The surface that the binder covers here, on an N-acetyltransferase from Actinomycetota, mixes a greasy aromatic patch with a scatter of charged side chains, so a good partner has to serve both.

The target chain: MASGRPSGARSTAPEERSPVESNPSSVVLETDRLVLRTLVPADLDALAALYADPEVRRYFPDGTRTRKETREELDWIIDVYYGRYGYGLWATVLKETGAFIGRCGLLPWEIEGRTEVEVAYLLDRSHWGRGLATEAARAIAGHAFATLPVDRLICLIDPENSASRNVATRLGMSLLWKDYVDEYGTCDVYALPRDGVLL

The binder is a nanobody, and this is the starting design, the first template: QVQLVESGGGLVQPGGSLRLSCVASGFSSSYFSSNWFRQAPGKEREFVAGVRAKDGSTYYADSVKGRFTVSRDDAKNTVYLQMNSLKPEDTGVYYCKRERRSPGMFLWGQGTQVTVSS

Structure prediction before any mutation:
């Protein structure tokens, strides 16, 4: 089981998109207030600031990340997730300001011999409490069902992370497994079947 | 290219030994746990042994404890499985998995065949 549990709808400081990037980010989806676009190497400083915040990482068993560790994750997202799966974690940008406010998207998992796709959301702390994680997650779920041959989506949530659970509940997810245990600890697994999407 | 490649499998007599290697390329495996799994024909893939990313501690399935040793060489981005006192029950395809929890990131190798028979 995963340290990759979506943790808190709350997240850290934004960063601006580089206008001169030669392999520009691709917009994956938009919501009323957000643009979700592919991450690019120029996003490293913003992602590193997000991952260095202990409150943002509160429910992640491995804690905060250094800049070097964040670069390794960013390279993985670009090379492995985008390259092999065609999805992954996306830069989450607030339309009003153009600021990078978090990363949200889709992660592949293998759980109990079954391939699953997780809806993941993480925003900087200054943007918590505004419904933005739910807005992103809802759009991501719709995108996933429109583009992937999956019969359901999951969230892996620390039992004490009520904010993340509330997002999953607002999506219409139901508890699939309570206290699922792996070598990394305990999480609750929520699921949303394809025909259960609340648009 | 990001990949994991297992090697070192083969045919061995009961009581013999093999050493499997799992080489990661195209990424730094800092903060990845490294786990070995195996799958016998007609059975589900099962855990064998692992090395935790956090502290380098090792852990083993009961069926292999005392006979198998997992180790890693960070400079070579390689994880090893030393298998001693092999039994026919150890026969299967051995897979290396590297995984990290935050966010969830994982990669499987393609596997290497181990056959223990007289």
């Amino acid at each position: 089981m995963a340290s990759g549990r979506p943790s808190g709808a709350r997240s850290t400081a934004p960063e601006e998109r580089s206008p001169v990037e030669s392999n520009p980010s691709s917009v994956v989806l938009e919501t009323d207030r957000l643009v979700l676009r592919t991450l690019v190497p120029a996003d490293l400083d913003a992602l590193a600031a997000l991952y260095a915040d202990p409150e943002v990482r509160r429910y992640f068993p491995d804690g905060t990340r250094t800049r070097k560790e964040t670069r390794e994750e960013l390279d993985w997202i670009i090379d492995v997730y985008y390259g092999r799966y065609g999805y992954g974690l996306w830069a989450t940008v607030l339309k009003e300001t153009g600021a990078f406010i978090g990363r949200c998207g889709l992660l592949p998992w293998e759980i109990e011999g079954r391939t699953e796709v997780e809806v993941a959301y993480l925003l900087d702390r200054s943007h918590w409490g505004r419904g933005l994680a739910t807005e992103a997650a809802r759009a991501i779920a719709g995108h996933a069902f429109a583009t992937l041959p999956v019969d359901r989506l999951i969230c892996l949530i620390d039992p004490e992370n009520s904010a993340s659970r509330n997002v999953a509940t607002r999506l219409g997810m139901s508890l699939l497994w309570k206290d699922y245990v792996d070598e990394y600890g305990t999480c609750d697994v929520y699921a949303l079947p394809r025909d259960g999407v609340l648009l | 290219q990001v990949q994991l490649v297992e090697s070192g499998g083969g045919l061995v007599q009961p009581g013999g030994s093999l050493r499997l290697s799992c080489v990661a390329s195209g990424f730094s495996s800092s903060y990845f746990s490294s786990n070995w799994f195996r799958q016998a024909p007609g059975k589900e893939r099962e855990f064998v042994a692992g090395v935790r990313a956090k502290d380098g501690s090792t852990y083993y399935a009961d069926s292999v404890k005392g006979r198998f040793t997992v180790s890693r060489d960070d400079a070579k981005n390689t994880v090893y499985l030393q298998m001693n006192s092999l039994k026919p029950e150890d026969t299967g395809v051995y897979y290396c998995k590297r995984e990290r929890r935050s966010p969830g990131m994982f990669l499987w190798g393609q596997g290497t065949q181990v056959t223990v028979s007289s």

Both chains are numbered sequentially from their first residue. Every structure and every effect on binding described here is computed, not measured at the bench.

On the target, Glu73, Trp76, Val80 and Arg84 lie on helices, Trp109 on a strand, and Asp62, Arg65, Glu183 and Tyr184 in loops. In the starting design, the binder's CDR3 does much of the work. Its Arg100 forms a salt bridge with target Glu73, its Met105 and Leu107 rest on Trp76, and its Phe106 covers Pro108, Trp109 and Glu110. From CDR1, Phe27 and Phe32 also touch Trp76, while Ser33 hydrogen-bonds to Tyr184.

Q: I would like to ask, if you don't mind, whether Y31L/A53G/P103L is bad news for the predicted binding of the binder.

A: Yes, it's bad news: the model ranks it below the template, which stays as it is. In the template, Tyr31 in CDR1 and Ala53 in CDR2 have no steady contact with the target, while Pro103 in CDR3 lies against target Glu73. The variant's own contacts can't be modelled reliably. Leucine offers nothing polar to a glutamate, which may count against P103L, but the three mutations are not separated.

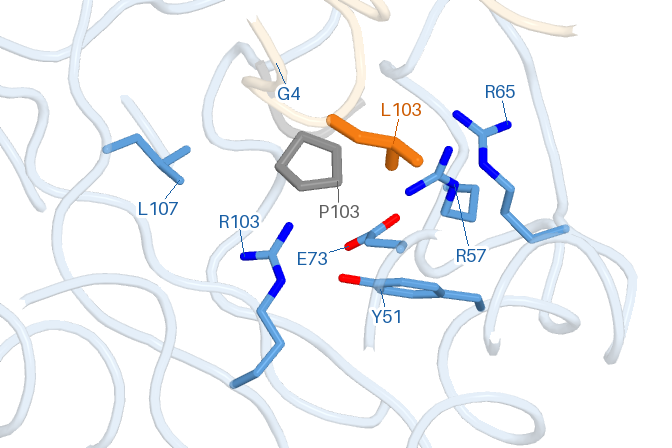
Close-up of P103L, with the old side chain in gray, the new one in orange and target residues in blue, among them Arg65, Glu73 and Leu107. Throughout, dashed lines are the polar contacts of just the one model drawn; the text goes by what most predictions agree on, which may be fewer bonds.

Q: Will the target be bound less tightly after S29L?

A: Yes, less tightly, according to the prediction, so the template is kept. Ser29 sits in CDR1 and has no steady contact with the target. The new leucine has no trustworthy modelled position either, so the contacts leave this result unexplained.

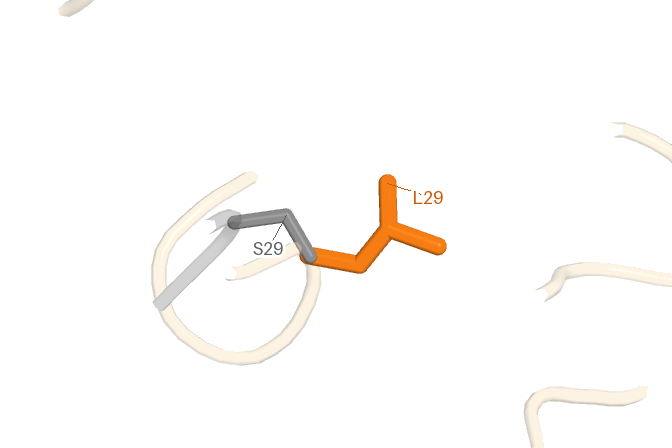
Close-up of S29L, where no target residue lies near enough to be drawn.

Q: And M105I: how's predicted binding affected by it?

A: Negatively, and the template stands. Met105, in CDR3, lies on target Trp76. Isoleucine is greasy too, but it is branched and shorter in reach, so it perhaps fits the flat ring less well. That is only an inference, since the variant's contacts are not modelled with confidence.

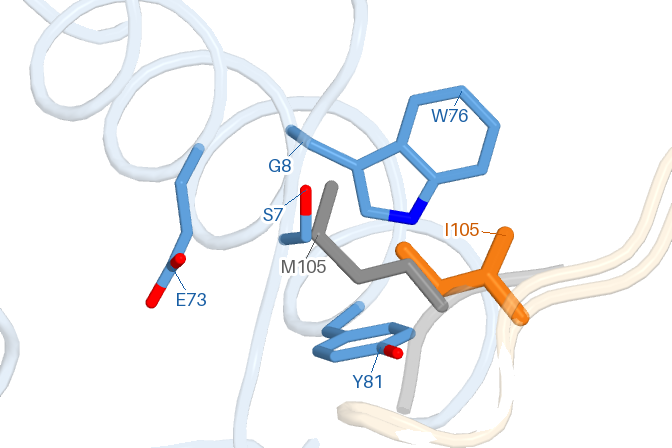
Close-up of M105I, with target residues including Glu73, Trp76 and Tyr81.

Q: I would like to ask whether S28P/R101A/F106L is bad news for the modelled binding.

A: Yes, bad news; the template remains. Ser28 in CDR1 is only just within reach of target Glu72. The two CDR3 residues do more: the side chain of Arg101 hydrogen-bonds to the backbone of Tyr184, and Phe106 covers Pro108, Trp109 and Glu110. Alanine can't make that hydrogen bond, and leucine has no aromatic ring. Either loss could matter, but this step can't say which does.

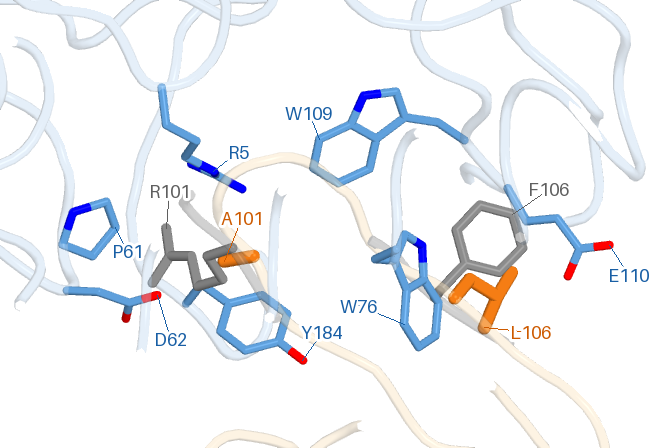
Close-up of R101A and F106L, with target residues including Trp76, Trp109, Glu110 and Tyr184.

Q: Will the target be bound less tightly after S33W/N35Y/R101L?

A: Yes, less tightly, the model expects, and the template is unchanged. In CDR1, Ser33 hydrogen-bonds to target Tyr184, and Asn35 comes close to Glu183 without a firm contact. Arg101 again supplies its hydrogen bond to the backbone of Tyr184. Tryptophan and tyrosine are much bulkier than what they replace, and leucine can't hydrogen-bond through its side chain. Crowding and lost polarity are both plausible reasons, and the three mutations share the blame.

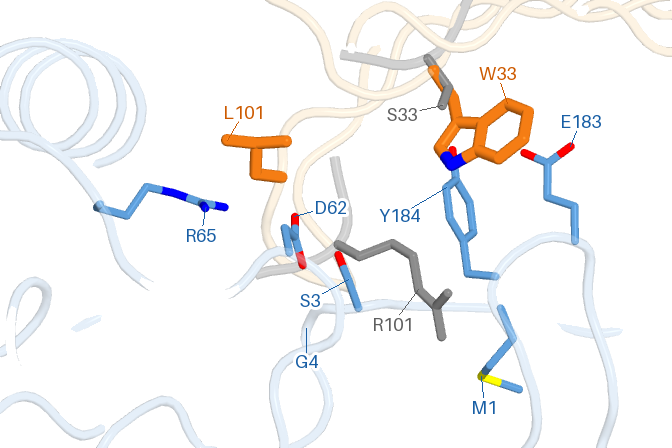
Close-up of S33W and R101L, with target residues including Asp62, Arg65, Glu183 and Tyr184.

Q: How's predicted binding affected by R101K/S102N/G104P?

A: Positively, and by a large margin, so all three CDR3 mutations enter the template. Lys101 keeps the positive charge and touches Trp109 as well as Tyr184. Position 102 gives up a side-chain hydrogen bond to Asp62, but Asn102 lies against Phe60 and Asp62 and keeps its backbone hydrogen bond to Arg65. Pro104 keeps the backbone hydrogen bond to Tyr81 that Gly104 made, and adds contact with Leu107 and Trp109. The binder also shifts, losing the contacts of Ser33 with Tyr184 and of Tyr59 with Glu183. The larger greasy surface of proline may help, though no single mutation can claim the gain.

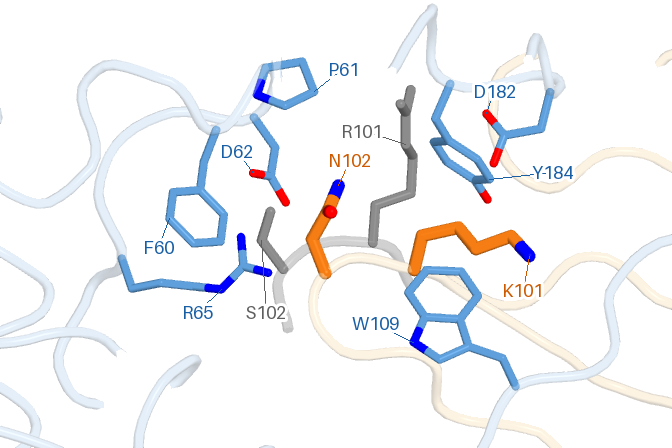
Close-up of R101K and S102N, with target residues including Phe60, Asp62, Trp109 and Tyr184.

Q: I would like to ask, if you don't mind, whether K101R/P104G/F106E is bad news for the predicted binding.

A: Yes, very bad news, and the template holds. Two of these mutations restore starting residues, while Asn102 stays. P104G removes the side chain that lies on Leu107 and Trp109. F106E puts a negative charge where a phenylalanine covers Pro108, Trp109 and Glu110, and repulsion from Glu110 is a likely cost. Still, the three changes come as a package.

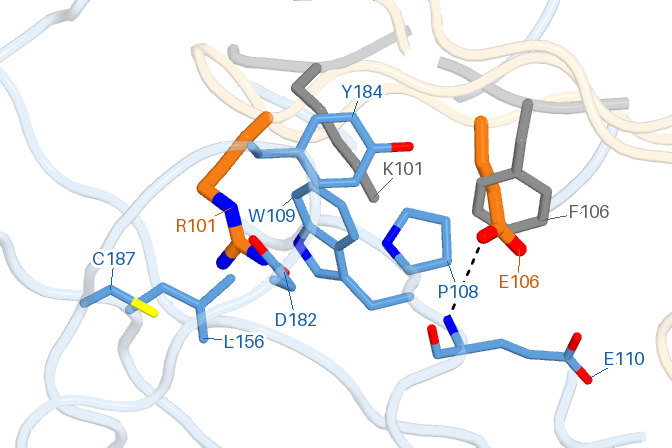
Close-up of K101R and F106E, with target residues including Trp109, Glu110 and Tyr184.

Q: Will the target be bound less tightly after S29L, now made in the improved template?

A: Yes, less tightly, by prediction, so Ser29 stays. Neither the serine nor the leucine has a steady contact with the target. Elsewhere the model even gains some, with Arg100 bridging to Glu73 and Leu107 touching Trp76. The contacts therefore don't explain the drop.

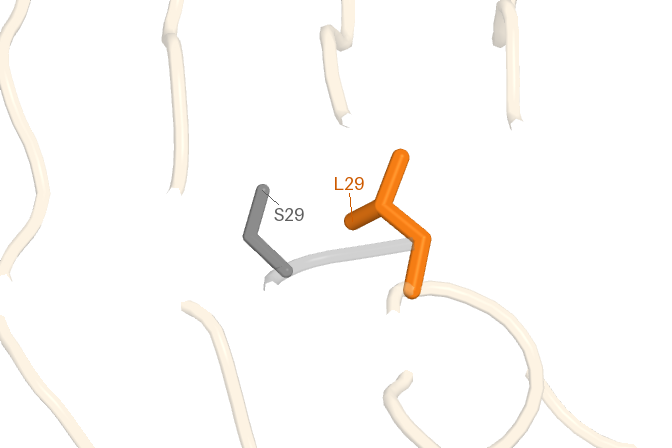
Close-up of S29L in the newer template, with no target residue near enough to be drawn.

Q: How's predicted binding affected by Y31T?

A: Positively, and Thr31 joins the template. The tyrosine has no steady contact, whereas the threonine lies against Lys68, Glu69 and Glu72 on a target helix. It hydrogen-bonds to Glu72 through both its side chain and its backbone. Its neighbor Ser30 now hydrogen-bonds to Lys68 and Glu72 as well. A small polar residue probably lets this loop settle closer to the charged helix. The price is contact with Glu110, lost by both Phe106 and Trp108.

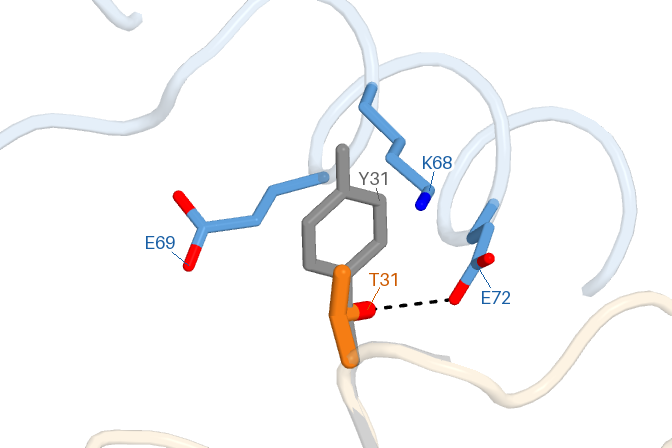
Close-up of Y31T, with target residues Lys68, Glu69 and Glu72.

Q: I would like to ask whether S28H is bad news for the modelled binding.

A: No, neither good nor bad, so the template keeps its serine. Ser28 touches Glu72, and His28 touches both Glu72 and Arg10. Histidine can carry some positive charge, which would suit the glutamate but not the arginine, so the two effects may cancel.

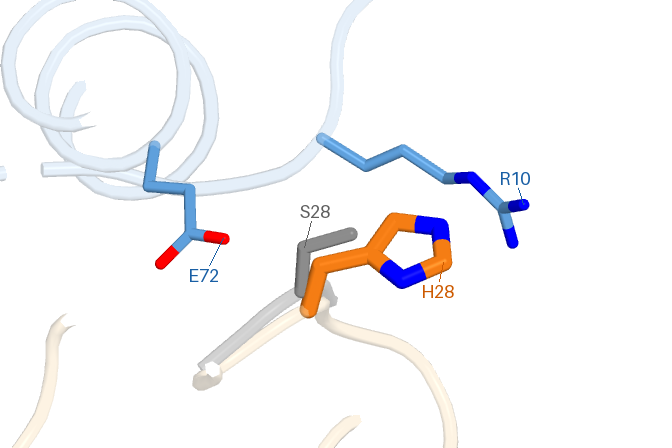
Close-up of S28H, with target residues Arg10 and Glu72.

Q: Will the target be bound less tightly after S29L, this time with Thr31 in place?

A: No, more tightly, the model predicts, and Leu29 enters the template. Ser29 only grazes Glu72, but Leu29 now lies on Trp76, a greasy side chain on a greasy ring. Nearby, the backbones of Gln1 and Val2 gain hydrogen bonds to Asp79, and Phe27 touches Asp75. The same mutation ranks worse in both earlier templates, so its value seems to depend on how CDR1 is seated.

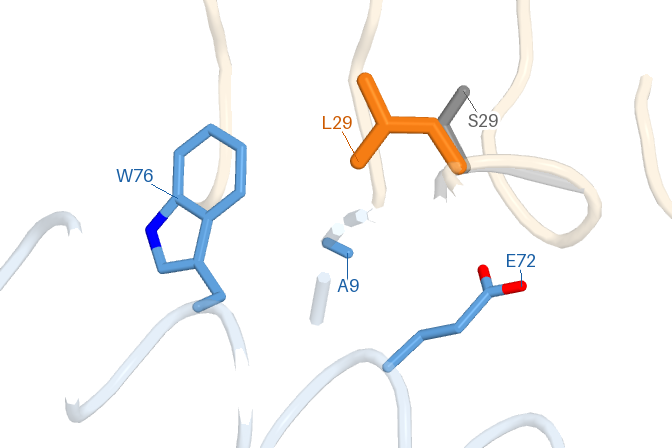
Close-up of S29L beside Thr31, with target residues including Glu72 and Trp76.

Q: How's predicted binding affected by P103V?

A: Negatively, and severely; the template keeps its proline. Pro103 lies among Glu73, Tyr81, Leu89 and Leu107. Val103 leaves that pocket and makes only faint contact elsewhere, near Asp62 and Tyr184 among others. The whole binder shifts, and the backbone hydrogen bonds of Gln1 and Val2 to Asp79 are lost. Valine is greasy too, so the rigidity of proline may be what counts.

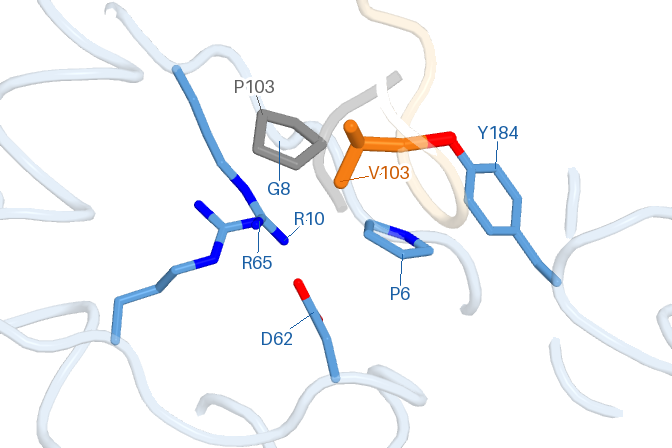
Close-up of P103V, with target residues including Asp62, Arg65 and Tyr184.

Q: I would like to ask, if you don't mind, whether F32Y is bad news for the predicted binding.

A: Yes, very bad news, and Phe32 stays in the template. Both rings touch Trp76, so the direct contact survives. The binder shifts, however, and Gln1 and Val2 lose their hydrogen bonds to Asp79, while a new salt bridge from Lys97 to Glu110 doesn't make up for it. The added hydroxyl is perhaps unwelcome in a greasy spot.

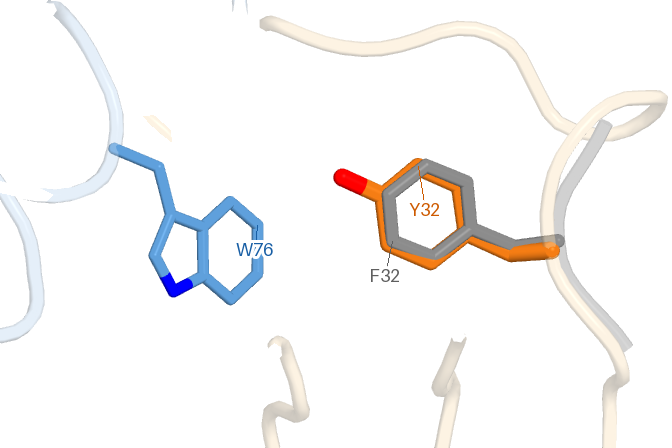
Close-up of F32Y, with target residue Trp76.

Q: Will the target be bound less tightly after L29Y?

A: Yes, far less tightly, by the model's reckoning, and Leu29 is kept. Tyr29 gives up Trp76 and merely comes near Glu72. The hydrogen bonds from the backbones of Gln1 and Val2 to Asp79 go as well. Tyrosine is probably too large to take the leucine's place.

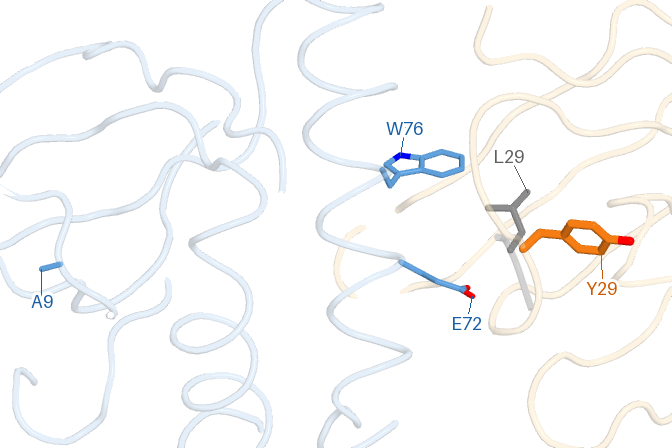
Close-up of L29Y, with target residues including Glu72 and Trp76.

Q: How's predicted binding affected by K54L/P104Q/F106L?

A: Negatively, again by a wide margin, so the template is unchanged. Lys54 in CDR2 is only loosely near Asp62, and Phe106 now has just slight contact with Trp76 and Tyr184. Pro104 is the busiest of the three, lying against Leu107, Trp109 and Tyr184. Swapping it for polar glutamine could well cost the most, but the step doesn't isolate it.

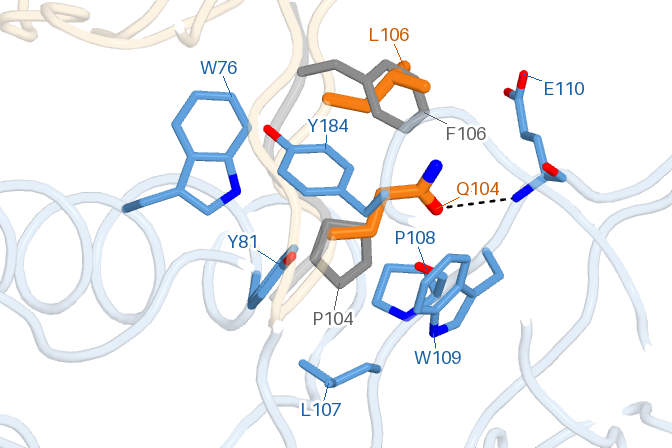
Close-up of P104Q and F106L, with target residues including Tyr81, Leu107, Trp109 and Tyr184.

The best design overall is therefore the template that S29L completes, predicted to bind far better than the start. It carries S29L/Y31T/R101K/S102N/G104P: QVQLVESGGGLVQPGGSLRLSCVASGFSLSTFSSNWFRQAPGKEREFVAGVRAKDGSTYYADSVKGRFTVSRDDAKNTVYLQMNSLKPEDTGVYYCKRERKNPPMFLWGQGTQVTVSS

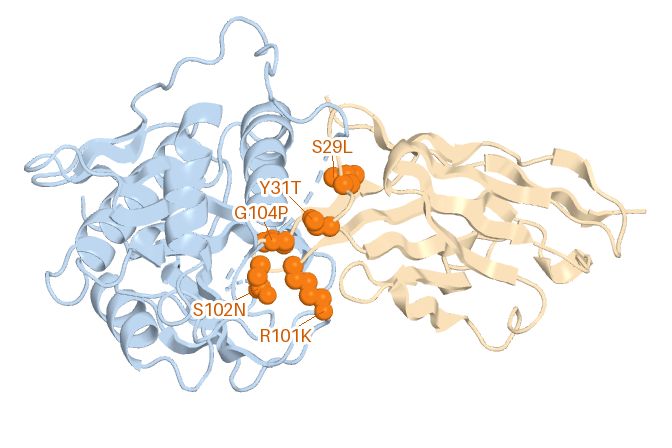
The whole final complex, with the target in pale blue, the binder in pale orange and the side chains that differ from the start as orange spheres.

What, then, does this target want from a binder? The predictions favor a CDR1 that is greasy where it meets Trp76 and small and polar where it meets the charged helix. That means phenylalanine at 32, without the extra hydroxyl, and leucine at 29, but only once threonine is at 31. Serine at 28 is adequate, and histidine there gains nothing.

In CDR3, proline at 103 is the clearest preference, since valine alone is costly and leucine also fares badly in company. Methionine at 105 is favored over isoleucine on Trp76. Lysine at 101, asparagine at 102 and proline at 104 succeed together, so their separate shares are unknown. Alanine or leucine at 101, and glycine or glutamine at 104, appear only in groups that rank worse than their templates. Arg100, never mutated, pairs its positive charge with Glu73.

The predictions advise against bulk at 29, and suggest caution with a negative charge at 106, near Glu110, or with large aromatics at 33 and 35, though these last were only tried in groups. They also teach a broader habit: a mutation that fails in one template may deserve another try once its neighbors have changed.